Scientist: The target is 2-amino-4-hydroxy-6-hydroxymethyldihydropteridine pyrophosphokinase from a Marinimicrobia bacterium.

Target sequence: MTEPIQAFLSLGSNLGDPASQIHSALNKMRNHPLISVERLSALYRTEPVDAPGQSDFINCAVELFTDLNPESLLAVCLEIEEQSGRIRSGKKNAPRTLDIDIIFYGDVQLDTNTLRIPHPRYMNRRFVLEPLAEIAPNFICPDTGFTSAEALNRCGDRSRVELLESEVLA

Starting minibinder: QYRAFYTLEEVIEQLLKMLIEFMKQGHPGAKELYEEMIRYLEEGKDKAEIIRYFKRKIYSRKFREQVR

Computed backbone of the complex, before any changes:
């Protein structure tokens, strides 16, 4: 019987009622028998990075423990996105009802055709690093050896990330 | 295999099955936790609260270390 794995996710939405979309996704995660949500960041209002003219995003970070392997965790995340009405388009950075990214899965470093962990762009995404450093400032990023707080301090992304309010535990 | 969506009843059923599996593997605390979960259900406690409470215990380091 194996130890459950600590994982960190980043959630984001900029369509409809983004806070409601994130809350719904968190409820679905909480209602998964193999996922134990440990900690949630506050919600942040964030500037769209590569999508000029789009509305601001709402983002947060989630710490969880899971018995799912990385591919199964991804599959659950993708199904939650699908349920929220994710729009499939050929446009990078099109508006999204809900976006769920796996940032870390324990100390695993994985690079396959379907899944890259740590997330390949997290070091340059302030909207990932701000919420992550809020809930896990001392977590060691397995690819760099930096703590999450150090990764945030080194982040070159200057996009606006504003604390919106404290996340109320559901 | 990988379901994203469960009813509260289904989650409870799966958590009870996990505790039974821990008992089969000789976990020293699994029986007591299973019996406690049954008591919460019989007392009519809120299902979402039951899930949150027992899942936190099942996934705790203290509980998982006892499997060794």
């Amino acid at each position: 019987m194996t130890e459950p794995i600590q994982a960190f996710l980043s959630l984001g939405s900029n369509l409809g009622d983004p806070a409601s979309q994130i809350h719904s996704a968190l409820n679905k995660m909480r209602n998964h028998p193999l996922i134990s949500v440990e900690r949630l960041s506050a919600l942040y209002r964030t500037e769209p990075v590569d999508a000029p003219g789009q509305s601001d995003f709402i983002n947060c970070a989630v710490e969880l423990f899971t018995d799912l392997n990385p591919e199964s965790l991804l599959a659950v995340c993708l199904e939650i996105e699908e349920q929220s009405g994710r729009i499939r388009s050929g446009k990078k950075n099109a508006p999204r009802t809900l976006d769920i990214d796996i940032i870390f899965y324990g100390d695993v470093q994985l690079d396959t055709n379907t899944l890259r962990i740590p997330h390949p762009r997290y070091m340059n995404r302030r909207f990932v690093l701000e919420p992550l450093a809020e809930i896990a400032p001392n977590f060691i990023c397995p690819d760099t050896g930096f703590t999450s707080a150090e990764a945030l301090n080194r982040c070159g992304d200057r996009s606006r990330v504003e604390l919106l309010e404290s996340e109320v535990l559901a | 295999q990988y379901r994203a969506f469960y009813t509260l009843e289904e989650v409870i059923e799966q958590l009870l099955k996990m505790l039974i599996e821990f008992m089969k593997q000789g976990h020293p605390g699994a029986k007591e936790l299973y019996e406690e979960m049954i008591r919460y259900l019989e007392e009519g406690k809120d299902k979402a609260e039951i899930i949150r409470y027992f899942k936190r215990k099942i996934y705790s380091r203290k509980f998982r270390e006892q499997v060794r």

All structures and binding outcomes here are computed predictions, not measurements.

Binder Arg3 makes a backbone hydrogen bond to target His32. Should I prioritize R3F?

Colleague: No, predicted binding falls. Phe3 keeps that bond, but neighboring Ala4 loses contact with target Val76, perhaps because the loop shifts.

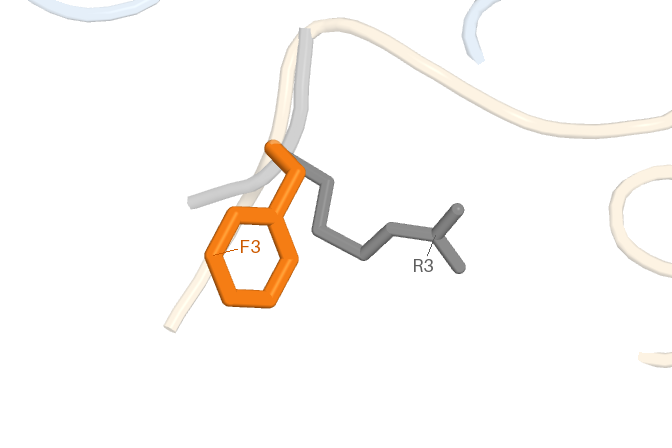
R3F, with no target residue close enough to draw; close-ups show old side chains gray, new ones orange and target residues blue. These views use one predicted model apiece and draw its polar contacts as dashes; the discussion ignores those that don't recur across predictions.

Scientist: Arg64, in binder helix 4, forms a salt bridge with target Asp67, hydrogen-bonds to Thr2's backbone and rests against Pro4. Does R64Y improve, impair or maintain binding?

Colleague: It likely impairs it greatly. Tyr64 lies against target Glu3 and Pro4, and binder Arg52 gains contact with target Ala170, but these apparently cannot replace the lost polar bonds.

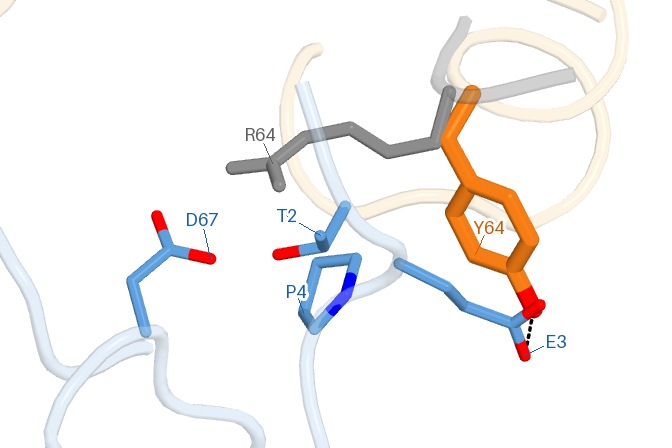
R64Y beside target Thr2, Glu3, Pro4 and Asp67.

Scientist: Binder Leu8 grazes target Asn31, and Phe22 meets target Met1. Binder Lys55 hydrogen-bonds to the target backbone at Arg30, His32 and Ile35. Is L8R/F22Y/K55R beneficial?

Colleague: No, it is predicted to be highly detrimental, with no reliable docking. Arginine may not fit lysine's backbone site, but no single mutation can be blamed.

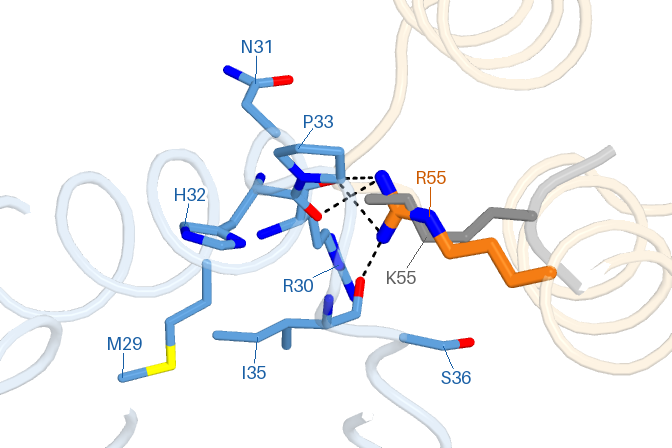
K55R beside target Arg30, His32 and Ile35.

Scientist: Ile51, in binder helix 3, brushes target Arg30. How would you classify I51E?

Colleague: Affinity-reducing, in the model. Glu51 only skims target Arg30 and Asn31, forming no salt bridge. Binder Arg52 now sits near that target arginine, so repulsion may contribute.

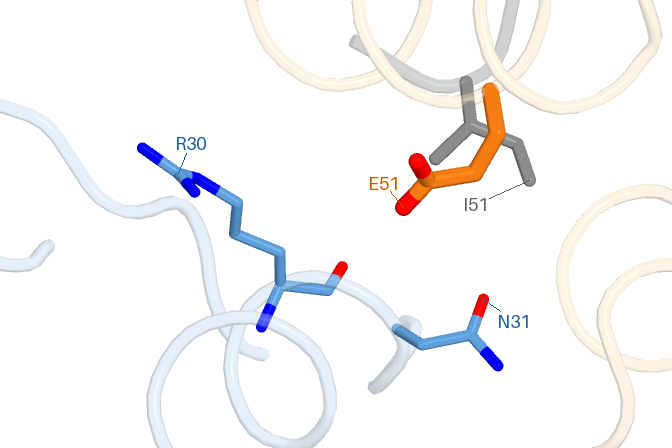
I51E beside target Arg30 and Asn31.

Scientist: Is R64L, replacing the binder's partner for target Thr2, Pro4 and Asp67, a gain-of-affinity mutation?

Colleague: No, predicted affinity drops sharply, and the binder's placement becomes uncertain. Leucine's side chain can form neither the salt bridge nor the hydrogen bond, which probably explains it.

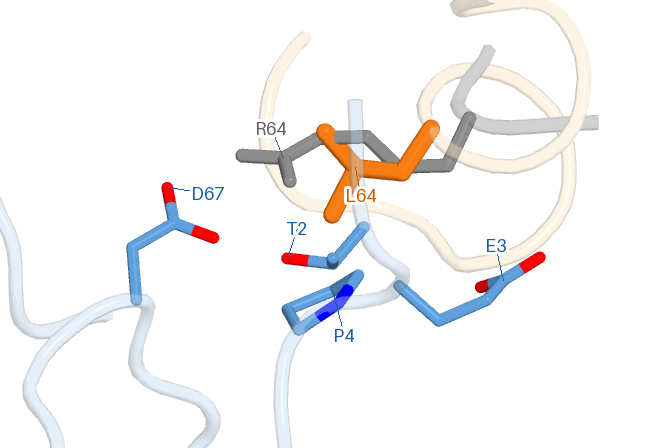
R64L overlaid on the earlier design's pose, with target Thr2, Pro4 and Asp67.

Scientist: Tyr59, in binder helix 3, nestles among target Pro4, Leu34, Ser36, Phe65 and Thr66, hydrogen-bonding to Asp67 and Leu34's backbone. Does Y59R improve complementarity?

Colleague: No, modelled binding is far worse, and no convincing complex emerges. Flexible, charged arginine presumably cannot reproduce the ring's broad packing and well-placed hydroxyl.

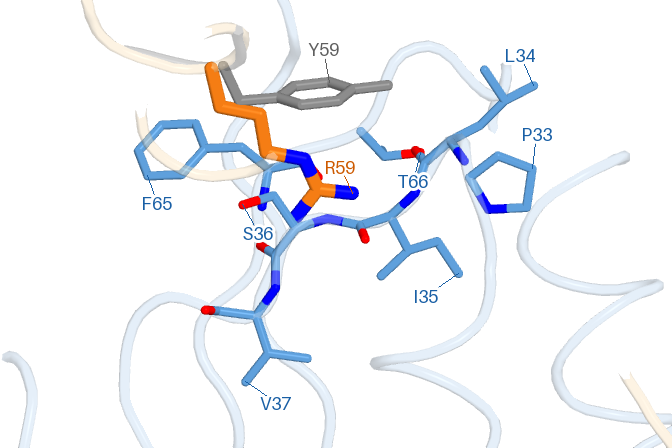
Y59R overlaid on the earlier design's pose, with target Leu34, Ser36 and Phe65.

Scientist: Met18, in binder helix 1, leans on target Leu34. Should I prioritize M18R?

Colleague: No, expected binding falls steeply, leaving no dependable bound arrangement. Placing a charge against hydrophobic leucine is probably costly.

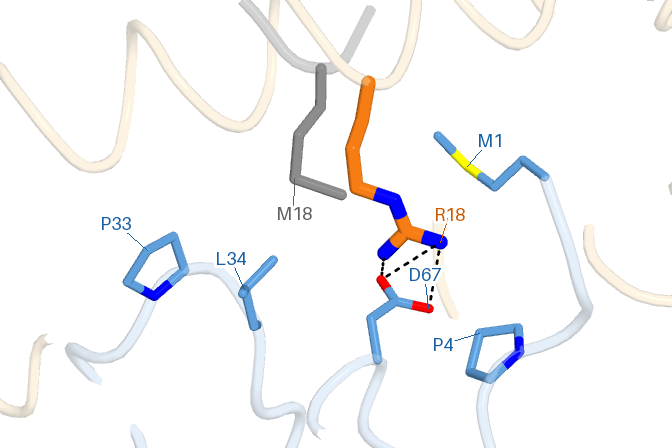
M18R beside target Pro4, Pro33 and Leu34.

Scientist: Estimate the effect of Y59E, replacing the binder ring that bonds to target Leu34 and Asp67.

Colleague: It likely impairs binding severely; the model cannot place the binder confidently. As with arginine, losing the ring may be the main cost, and glutamate could also repel target Asp67.

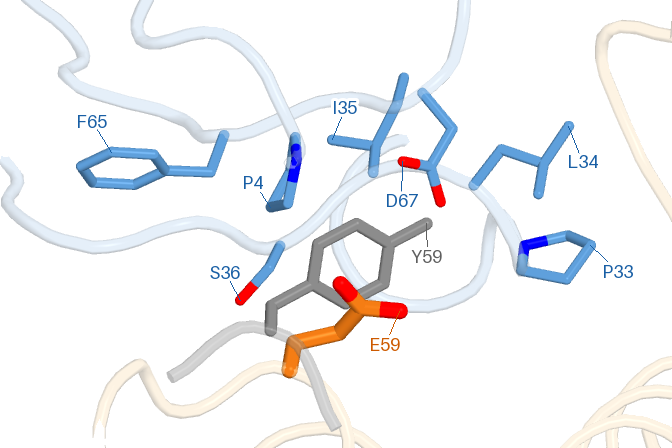
Y59E beside target Leu34, Phe65 and Asp67.

Scientist: R64K keeps the positive charge that pairs with target Asp67. Can it be regarded as beneficial?

Colleague: No, it is predicted to be very detrimental. Lys64 still touches target Pro4 but loses the bonds to Asp67 and Thr2. That suggests arginine's reach and forked guanidinium group matter beyond charge alone.

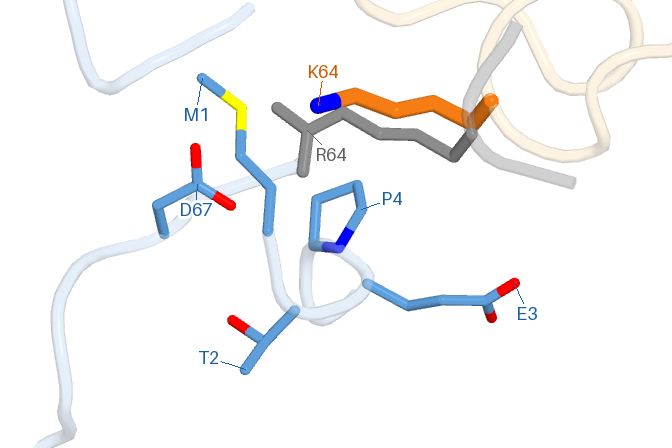
R64K beside target Thr2, Pro4 and Asp67.

Scientist: Classify R64D, which reverses the charge facing target Asp67.

Colleague: Strongly affinity-reducing by prediction, with no trustworthy docking. Aspartate is probably too short to reach target Thr2 and may repel Asp67.

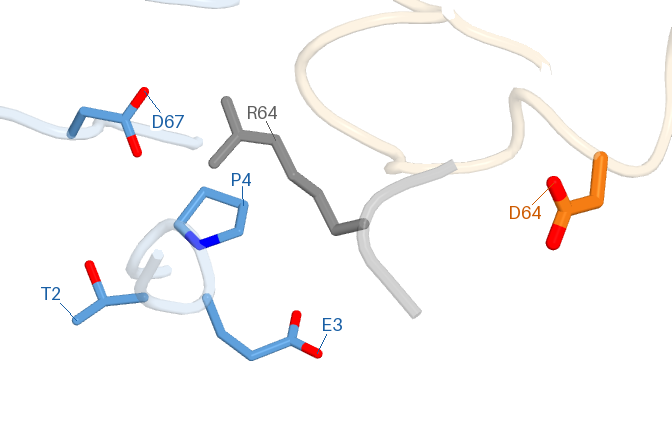
R64D overlaid on the earlier design's pose, with target Thr2, Pro4 and Asp67.

Scientist: Y59H/R64N/E65Y changes both binder partners of target Asp67, plus binder Glu65, which lightly touches target Glu3. Does this mutant gain affinity?

Colleague: No, computed affinity plunges, and no clear binding mode appears. Losing Tyr59 and Arg64 is a plausible cause, given the single mutants, though these effects aren't separated. The starting design remains the current lead.

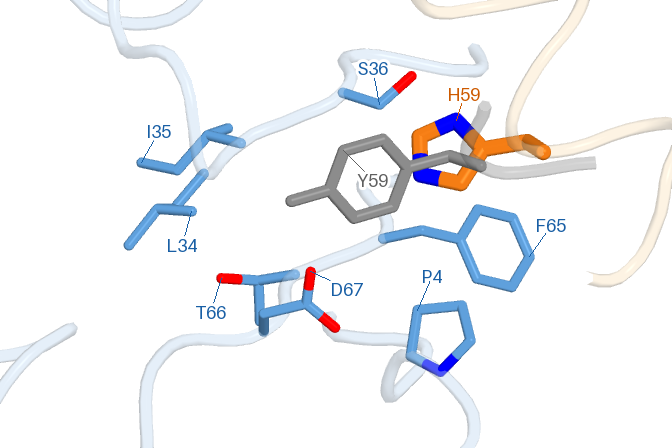
Y59H overlaid on the earlier design's pose, with target Leu34, Phe65 and Asp67.

Scientist: Gln14, in binder helix 1, contacts target Pro33. Does Q14F improve complementarity?

Colleague: Yes, predicted binding improves. Phe14 covers both target Pro33 and Leu34, and this nonpolar patch probably suits an aromatic ring better than a polar amide. This mutant becomes the current lead.

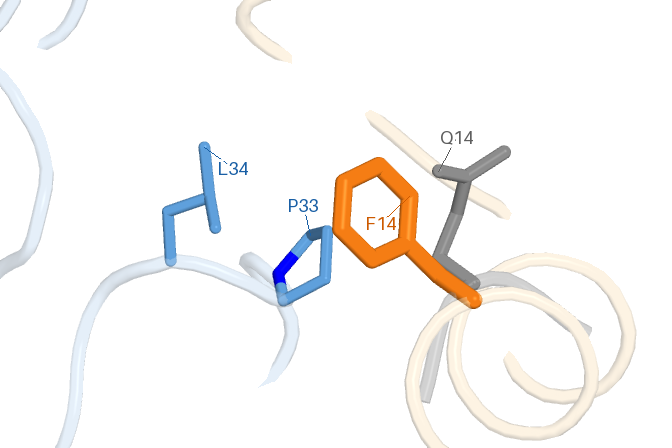
Q14F beside target Pro33 and Leu34.

Scientist: Should I prioritize adding R3P, where the binder's backbone bonds to target His32?

Colleague: There's no particular reason to; predicted binding is about the same, so Arg3 stays. Proline preserves the bond, but so does phenylalanine, so that contact doesn't explain their different outcomes.

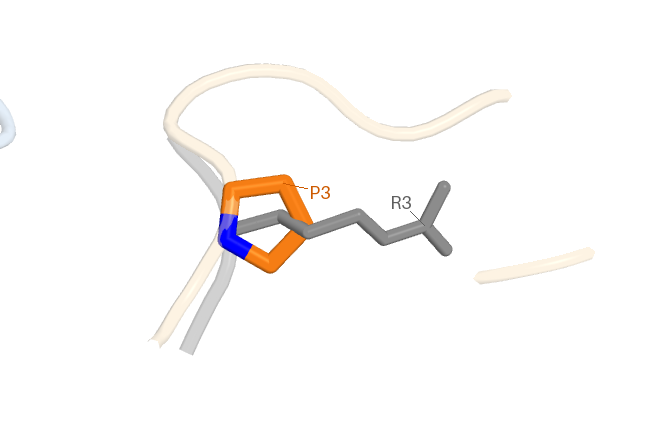
R3P, with no target residue close enough to draw.

Scientist: Binder loop residue Ala4 sits against target Val76 and Glu79. What is your estimate for A4K?

Colleague: It likely impairs binding greatly relative to the current lead. Lys4 touches target Glu79 without forming a salt bridge and loses Val76. The site may suit a small side chain better.

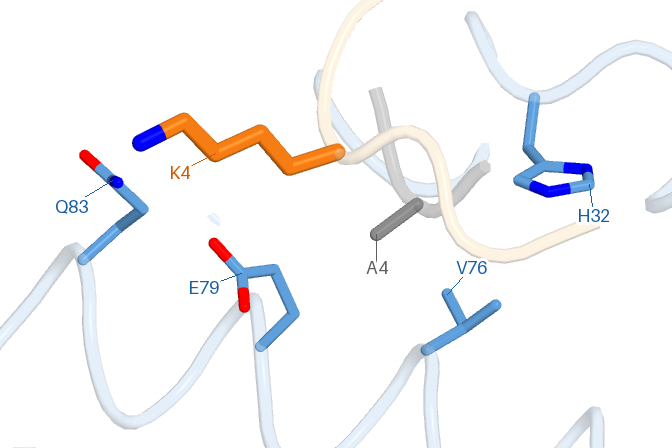
A4K beside target Val76 and Glu79.

Scientist: Lys24, in binder helix 1, has no consistent contact with the target. Is K24E beneficial?

Colleague: Yes, it is predicted to be beneficial, and it joins Q14F in the current lead. Glu24 makes no lasting target contact either, so the contacts don't explain the gain.

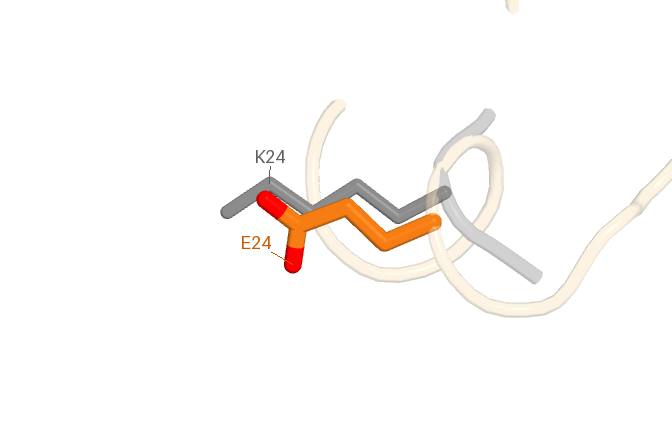
K24E, with no target residue close enough to draw.

Scientist: Binder Leu8 grazes target Asn31, Val11 rests on target Pro33, and binder Tyr53 has no regular target partner. Classify L8Q/V11T/Y53E.

Colleague: Affinity-enhancing in the model, so all three enter the current lead. Thr11 keeps the Pro33 contact and hydrogen-bonds to target Asn31's backbone. Gln8 still only brushes Asn31, and Glu53 remains unengaged. Binder Tyr6 also gains a backbone hydrogen bond to target Asn31, and binder Leu15 meets target Pro33. Threonine may help by adding a hydroxyl within valine's shape, but its contribution isn't isolated.

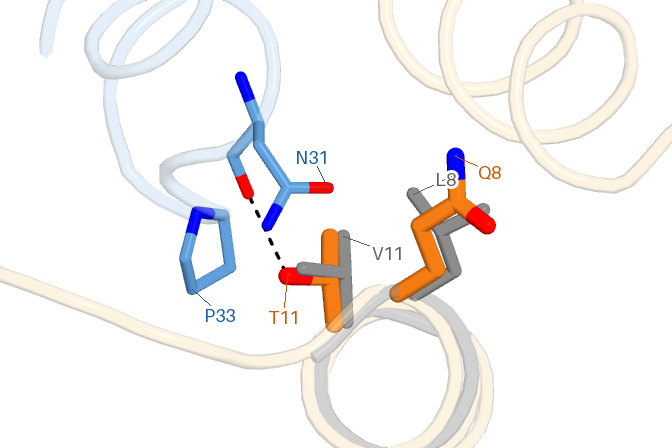
V11T and L8Q beside target Asn31 and Pro33.

Scientist: Which design is best overall?

Colleague: The one carrying L8Q/V11T/Q14F/K24E/Y53E. It is predicted to bind far better than the start, with a confidently modelled interface.

Final sequence: QYRAFYTQEETIEFLLKMLIEFMEQGHPGAKELYEEMIRYLEEGKDKAEIIREFKRKIYSRKFREQVR

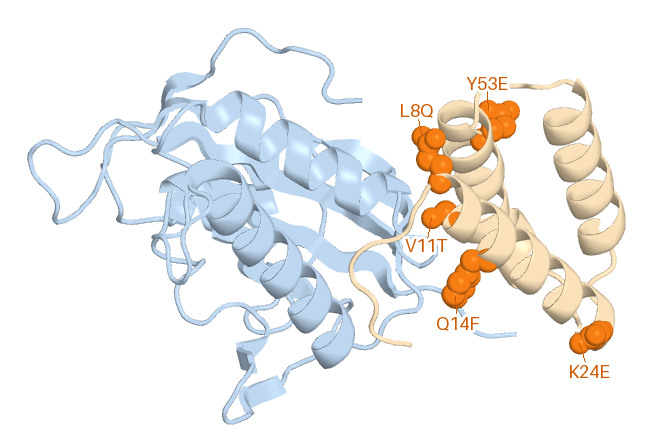
The final complex, with the target pale blue, the binder pale orange and side chains that differ from the start as orange spheres.

Scientist: What does this target want from a binder?

Colleague: The predictions favor keeping binder Tyr59 for its ring and hydroxyl, and Arg64 for its bonds to target Asp67 and Thr2. Every replacement tried at either position fares much worse, even lysine for arginine. Binder Lys55 bonds to the target backbone, and Phe5 lies against target Lys28, Glu79, Ile80 and Gln83, though neither is tested alone.

Around target Pro33 and Leu34, the predictions favor nonpolar packing, with an aromatic ring at binder position 14 and methionine over arginine at 18. They also favor the small, hydrogen-bonding Thr11 together with Gln8 and Glu53, and Glu24 for reasons that remain unclear. They argue against phenylalanine at binder position 3, lysine at 4 and glutamate at 51. Those last two suggest that an opposite charge nearby on the target is not enough to make a salt bridge.